Side-chain recognition between a nanobody and a bacterial isomerase

The target is 5-carboxymethyl-2-hydroxymuconate isomerase from Alphaproteobacteria.

Target sequence: MAHLSFEYSANLEPELDLQAFCDLMRDVMRDSGVFPLGGIRVRGTRVDVCAVASGEPEIAFIDMTVRMGQGRDEATRTEVTETLYSAAEDWLRPRIGETPFALSLEIMEIDARFAEKRFNSLHAFLKAKDVSGG

Starting nanobody, numbered sequentially along the chain: EVKLVESGGGLVQPGGSLRLSCAASGFTGRIGSMGWYRQTPGKQRDLVADIFLMGDIQYGDSVKGRFTISRDNTKNTVYLQMNSLKPEDTAVYYCAAEIPSRYTRYYWGQGTQVTVSS

Modelled complex:
Amino acid sequence: MAHLSFEYSANLEPELDLQAFCDLMRDVMRDSGVFPLGGIRVRGTRVDVCAVASGEPEIAFIDMTVRMGQGRDEATRTEVTETLYSAAEDWLRPRIGETPFALSLEIMEIDARFAEKRFNSLHAFLKAKDVSGG
Amino acid sequence: EVKLVESGGGLVQPGGSLRLSCAASGFTGRIGSMGWYRQTPGKQRDLVADIFLMGDIQYGDSVKGRFTISRDNTKNTVYLQMNSLKPEDTAVYYCAAEIPSRYTRYYWGQGTQVTVSS
């Protein structure tokens, strides 16, 4: 199970294709070699009400949180952090330009003792589709 | 080269039992999931059972309560205990694994025939 949630300031919506950013981050997680495909979920939430730094309306942010299952070592978590952050940064830099902007990412571990996911057909759907789609 | 080797199929009477095994080798990294899918002629492969890295298990609806999947992580092997077999369980049973990768992600065994017939 691997979730990437990002909150973004609403002032970014006219300037960025946030669905494309969402799709990019899903693809980066898929290609990282760390996560089962059916466990990857990326989602964005627009923040309409915020107070950022000194309060200028042009200040923007994207805050990312990755929630992933236990059992991966510190080296793997560090590589995931760098891979995801670098991919986001590379996509954002040419699009943000000189806008005052903050990008952040943190990883949180899911405690398996308090997680439930038995109603989930995604992994079986993907495996069955792989056979028919080649 | 990733390789999945299945064993344990065969012919059995209704109500009987079989145990399938599948051993994985030739991979780097972690196996995200291993399990069993079955196929009858003219149909796609349907979920029988899957066991995931965190230990959670999924069963196909038609086998719940009759089949049990288990895993030996030291041998990278999954087992399928099939009890109370019915003629409707007749199929080719394929071992399947997901090993997260940039290129090939899903791997399949060659299949083992299970036939339930009186």

The structures and binding effects described here, however reasonable, are computed rather than measured.

The first round pairs M54→L in CDR2 with Y106→D in CDR3, which is likely detrimental to binding relative to the parent sequence, meaning the best design so far. M54 originally rests against target G69 and A112, and Y106 against target L126, K127 and D130. The variant cannot be placed reliably and is dropped. An aspartate might be repelled by target D130, but neither edit can be blamed alone.

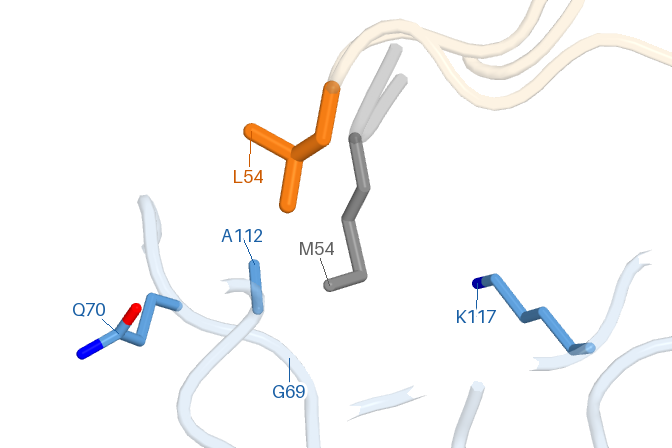
M54→L overlaid on the parent pose near target G69, A112 and K117, with the old side chain gray, the new one orange and target residues blue. Each close-up shows one of several predicted models, with close polar atoms joined by dashes; the description keeps to bonds found in a majority of the models.

Compared with the parent sequence, the binder carrying F52→Y shows a predicted loss of affinity. This CDR2 phenylalanine lies against target H123, whereas the tyrosine variant has no dependable pose. The added hydroxyl may be hard to accommodate.

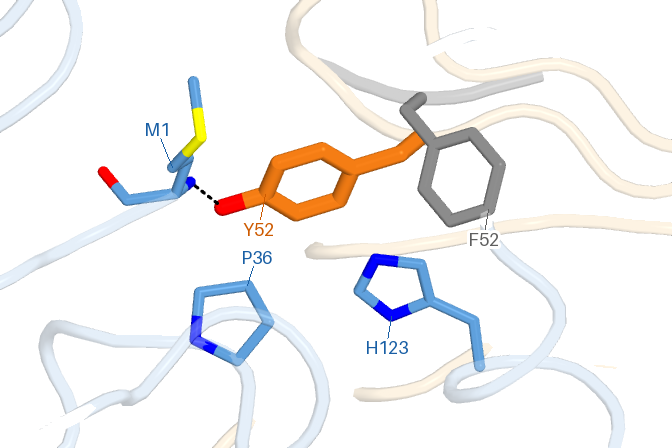
F52→Y beside target P36 and H123.

For Q58→L with P100→S, predicted affinity is compromised. Q58 in CDR2 hydrogen-bonds to the target backbone at R118 and N120, while P100 in CDR3 fits against the target loop of G33, V34 and F35. Leucine cannot form those bonds and serine offers less nonpolar surface, so either could explain why no convincing complex emerges.

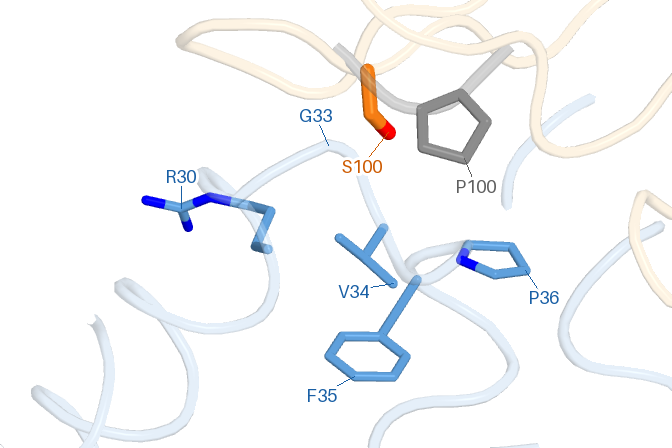
P100→S at the target loop from G33 to P36.

With D56→Q, the binder is expected to hold the target less firmly. The CDR2 aspartate forms a salt bridge with target K117, and the variant's placement is uncertain. Glutamine probably surrenders the charge pair without supplying enough in return.

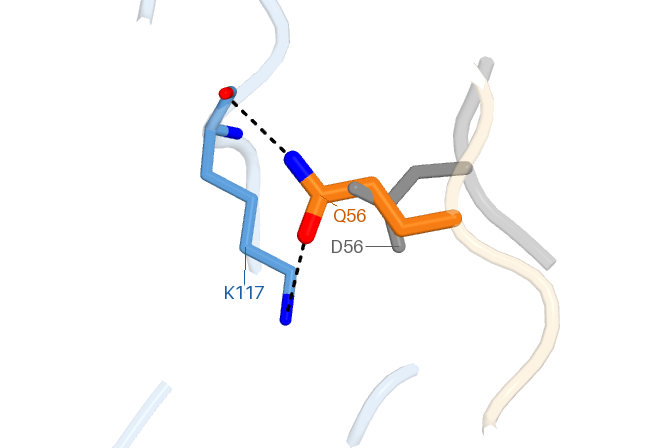
D56→Q beside target K117.

Y106→K is likely to harm binding relative to the parent sequence, still the starting design. Tyrosine lies along the target helix at L126, K127 and D130, but the lysine variant finds no clear position. Losing the ring and bringing a positive charge near target K127 may both contribute.

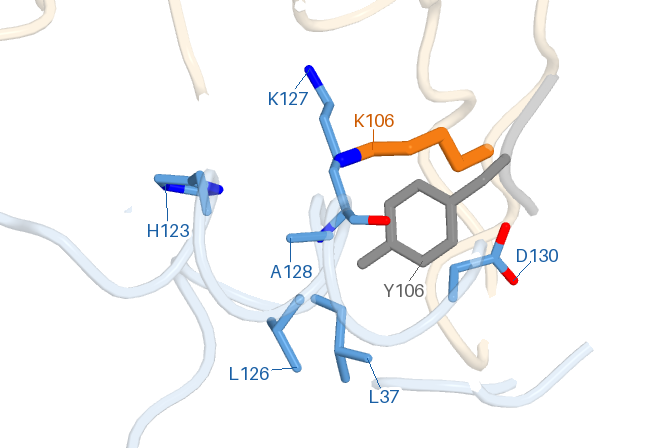
Y106→K overlaid on the parent pose near target L126, K127 and D130.

The binder carrying R102→T shows a predicted gain in affinity over the parent sequence, and the edit is kept. The CDR3 arginine touches target D31, while threonine has no persistent partner at this stage. Binder Q58 also loses its packing against target N120, and binder Y106 against target L126. These contacts do not explain the gain.

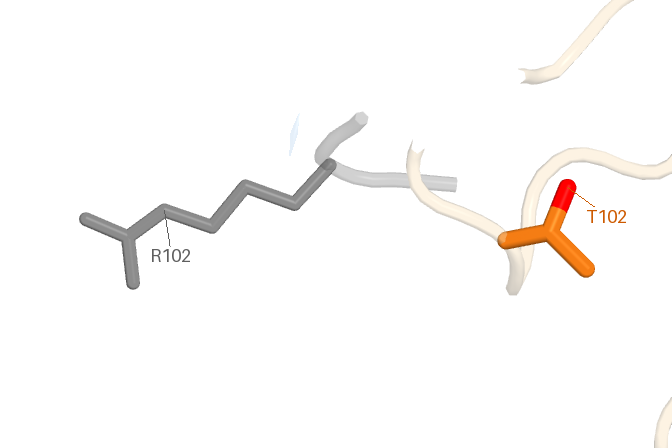
R102→T, with the earlier binder overlaid on the variant's pose and no target residue near enough to draw.

Predicted affinity for L53→D is improved, and this CDR2 edit is carried forward. Leucine merely leans against target R72, whereas aspartate forms a salt bridge with it and also touches target P36. A complementary charge appears to suit the arginine better than a hydrocarbon does.

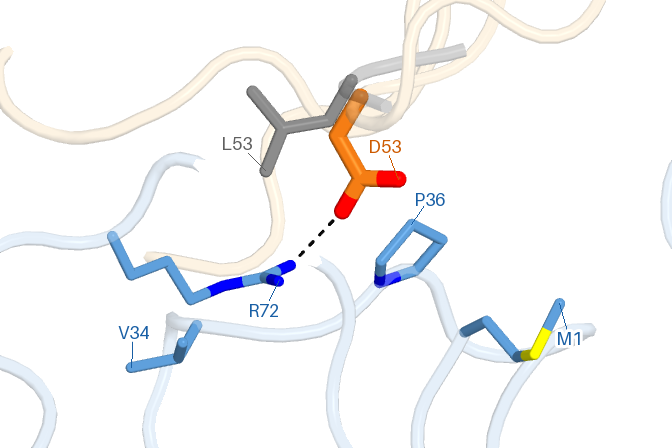
L53→D near target V34, P36 and R72.

With R105→I, the binder is expected to hold the target far less firmly. The CDR3 arginine hydrogen-bonds to the target backbone at R30 and F35 and lies against target L37. The variant has no reliable pose, plausibly because isoleucine lacks both the reach and the hydrogen-bond donors. Arginine stays.

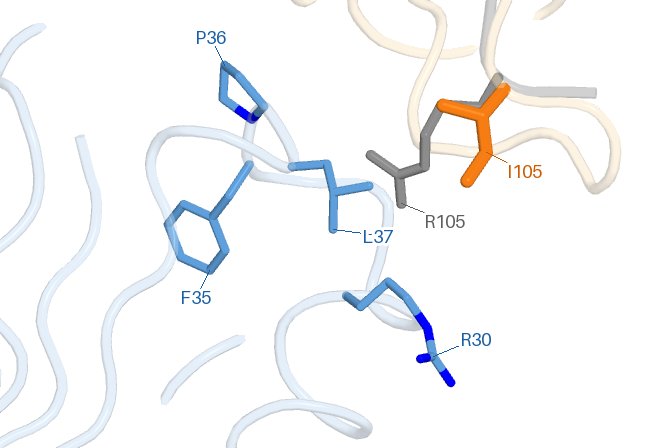
R105→I near target R30, F35, P36 and L37.

D56→W is likely beneficial for binding relative to the parent sequence, and is retained. The salt bridge to target K117 gives way to packing across target K117, N120 and H123. Neighbouring binder residues adjust: F52 gains target P36 as D53 loses it, and M54 moves from target G69 to G71 and R72. Unlike glutamine, the broad indole seems to cover enough surface to more than repay the lost charge.

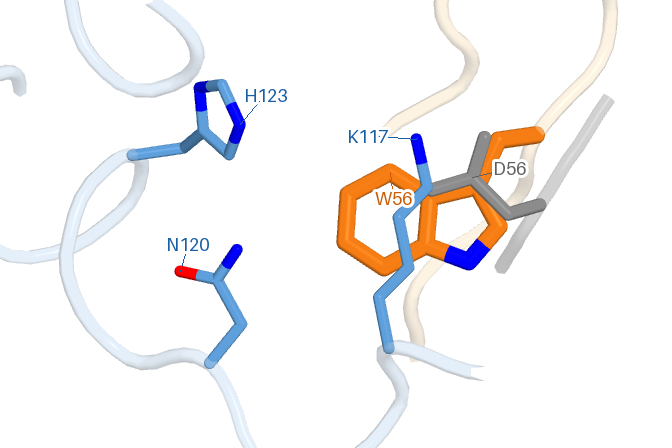
D56→W beside target K117, N120 and H123.

Against the new parent sequence, the binder carrying Y106→N shows a large predicted loss of affinity. Tyrosine rests on target K127 and D130, and with asparagine no trustworthy complex is obtained. Since asparagine is neutral, the result suggests that losing the ring is costly even when no charge is introduced.

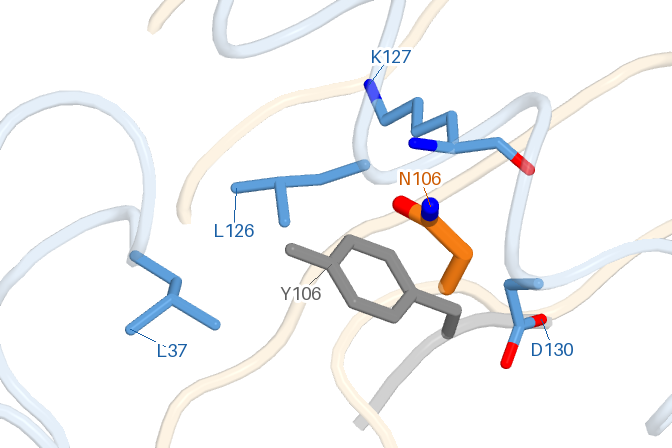
Y106→N overlaid on the parent pose near target L126, K127 and D130.

For S101→G with Y103→G, predicted affinity is improved, and both CDR3 edits are kept. S101 only grazes target G33, and G101 lightly brushes target R30, D31 and G33. Position 103 has no lasting contact in either form. Binder P100 picks up packing against target V34, while binder R105 loses its bond to the backbone of target F35. The glycines may let the loop settle more comfortably, though their separate contributions are unknown.

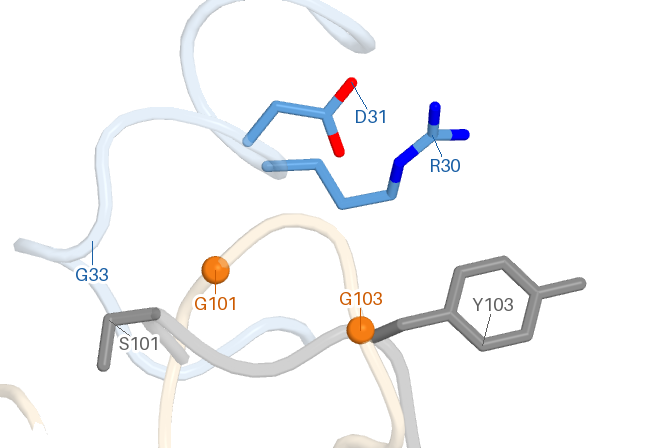
S101→G and Y103→G with target R30, D31 and G33.

With G101→Y, the binder is expected to hold the target less firmly. Tyrosine turns a glancing contact with target G33 into closer packing, but binder P100 loses target V34. A bulky residue here may disturb the neighbouring proline, and glycine is retained.

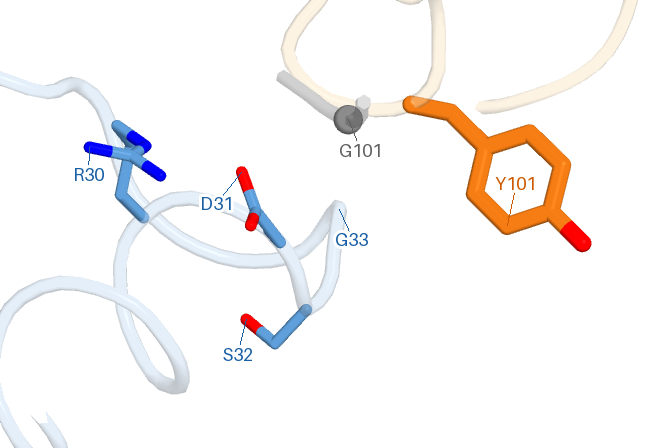
G101→Y beside target residues R30 to G33.

W56→E is likely detrimental to binding relative to the parent sequence. Glutamate restores the salt bridge with target K117 but gives up target N120 and H123, and binder F52 loses target P36. This supports the inference that broad packing is worth more here than a charge pair.

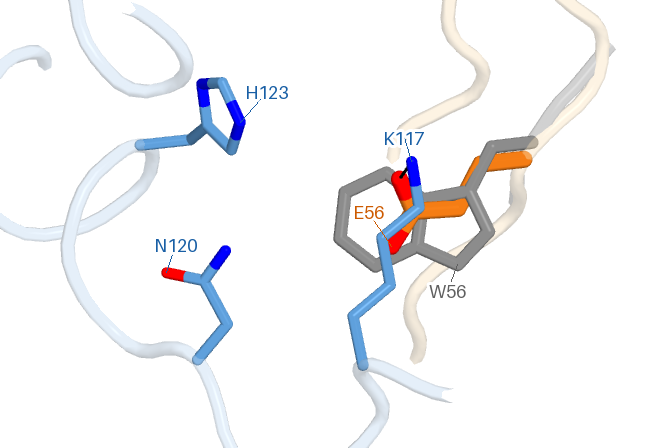
W56→E beside target K117, N120 and H123.

Compared with the parent sequence, the binder carrying R30→L in CDR1 shows a predicted drop in affinity. This arginine, initially bonded to the backbone of target G71, now hydrogen-bonds to target T76. Leucine only skims target G33, so the missing polar contact is a plausible cause.

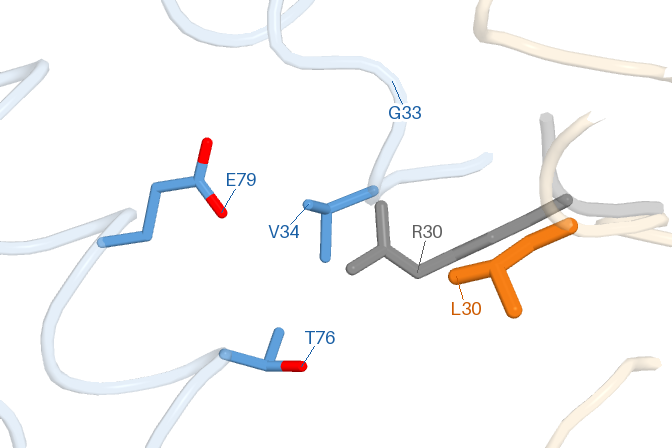
Binder R30→L with target G33, V34, T76 and E79.

Predicted affinity for Y106→H is compromised. Histidine preserves the packing against target K127 and D130, adds target L126 and hydrogen-bonds to target D130. However, the binder's framework residue W108 loses its own bond to that aspartate. The smaller ring seems a partial substitute for tyrosine, with its new bond perhaps made at a neighbour's expense.

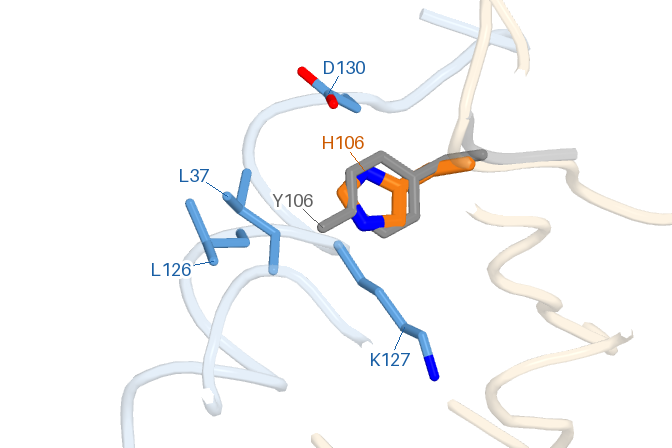
Y106→H beside target L126, K127 and D130.

With Q58→N, the binder is expected to hold the target much less firmly. Both amides hydrogen-bond to the backbone of target N120, but the variant loses the salt bridge between binder D53 and target R72. Reaching the same partner with a shorter side chain may pull CDR2 out of position.

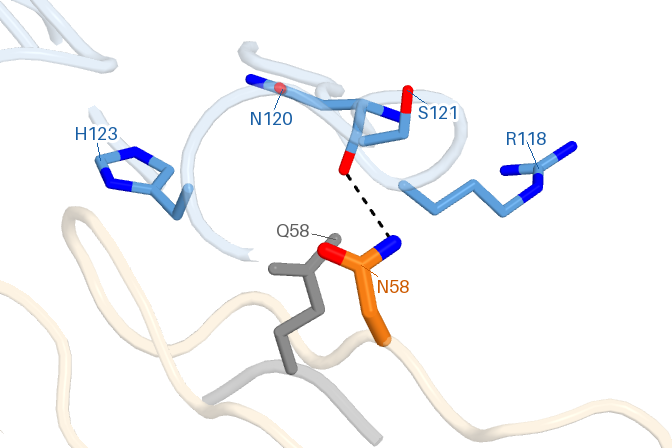
Q58→N near target R118, N120 and H123.

D50→N is likely to be strongly detrimental to binding relative to the parent sequence. This CDR2 residue's salt bridge with target K127 becomes a hydrogen bond, while binder Y37 loses target A124 and binder M54 loses target R72. Because the two side chains are nearly the same shape, the charge is probably what matters.

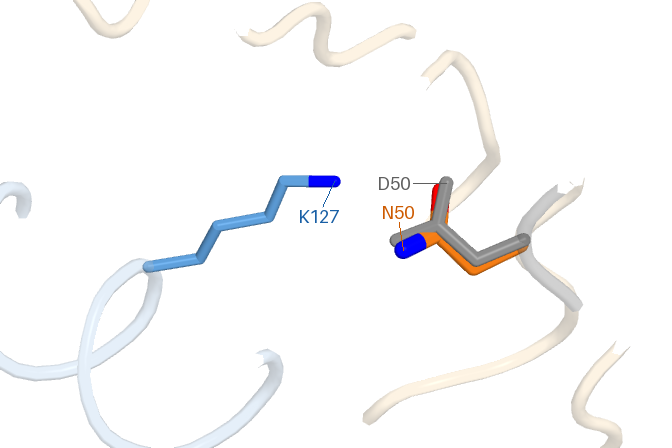
D50→N beside target K127.

The binder carrying P100→A shows a large predicted loss of affinity against the parent sequence. Proline spans target G33, V34 and F35, whereas alanine reaches only the glycine. The ring probably supplies both a matching surface and a restraint on the shape of CDR3.

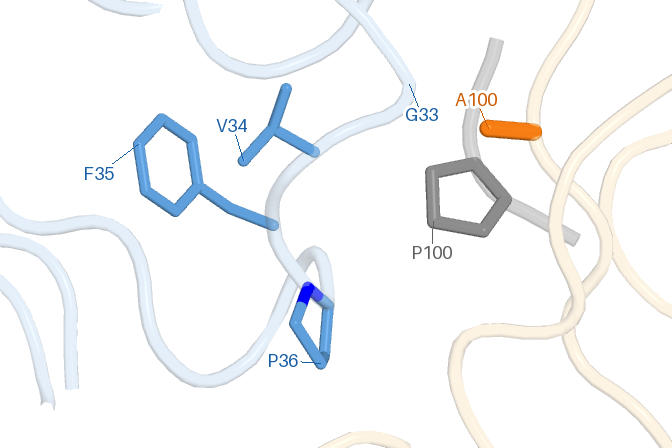
P100→A at the target loop from G33 to P36.

The highest-ranked design in the series carries L53→D, D56→W, S101→G, R102→T and Y103→G. It is predicted to bind far better than the start, with a confidently modelled interface in which binder T102 now touches target D31.

Final sequence: EVKLVESGGGLVQPGGSLRLSCAASGFTGRIGSMGWYRQTPGKQRDLVADIFDMGWIQYGDSVKGRFTISRDNTKNTVYLQMNSLKPEDTAVYYCAAEIPGTGTRYYWGQGTQVTVSS

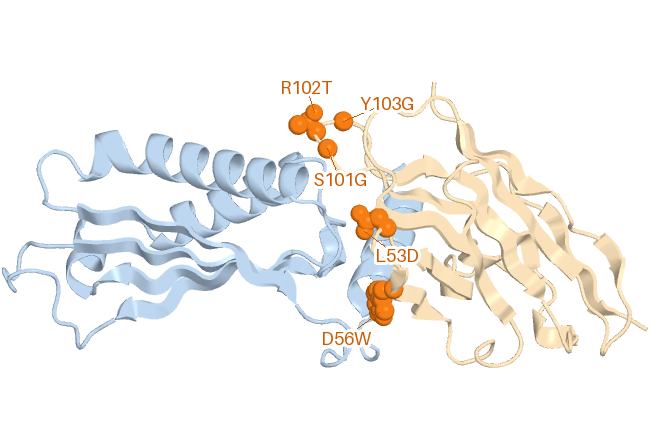
The final complex, with the target pale blue, the binder pale orange and side chains that differ from the start as orange spheres.

The predictions favor a binder that surrounds target K127, with a negative charge at binder position 50, a hydrogen bond from S33, and aromatic packing from Y37, Y106 and W108. In CDR2 they favor phenylalanine at 52, aspartate at 53 facing target R72, tryptophan at 56 across target K117, N120 and H123, and glutamine at 58 to reach the target backbone. Elsewhere they prefer proline at binder position 100 against the target's G33 to F35 loop, small residues at 101 to 103, and arginines at 30 and 105 as long hydrogen-bond donors.

The predictions weigh most heavily against neutralizing binder D50, shortening Q58, removing the ring of P100 or Y106, and replacing R105 with a short hydrophobic side chain. They also caution against judging an edit by its own contacts, since a residue can gain one while its neighbour loses another.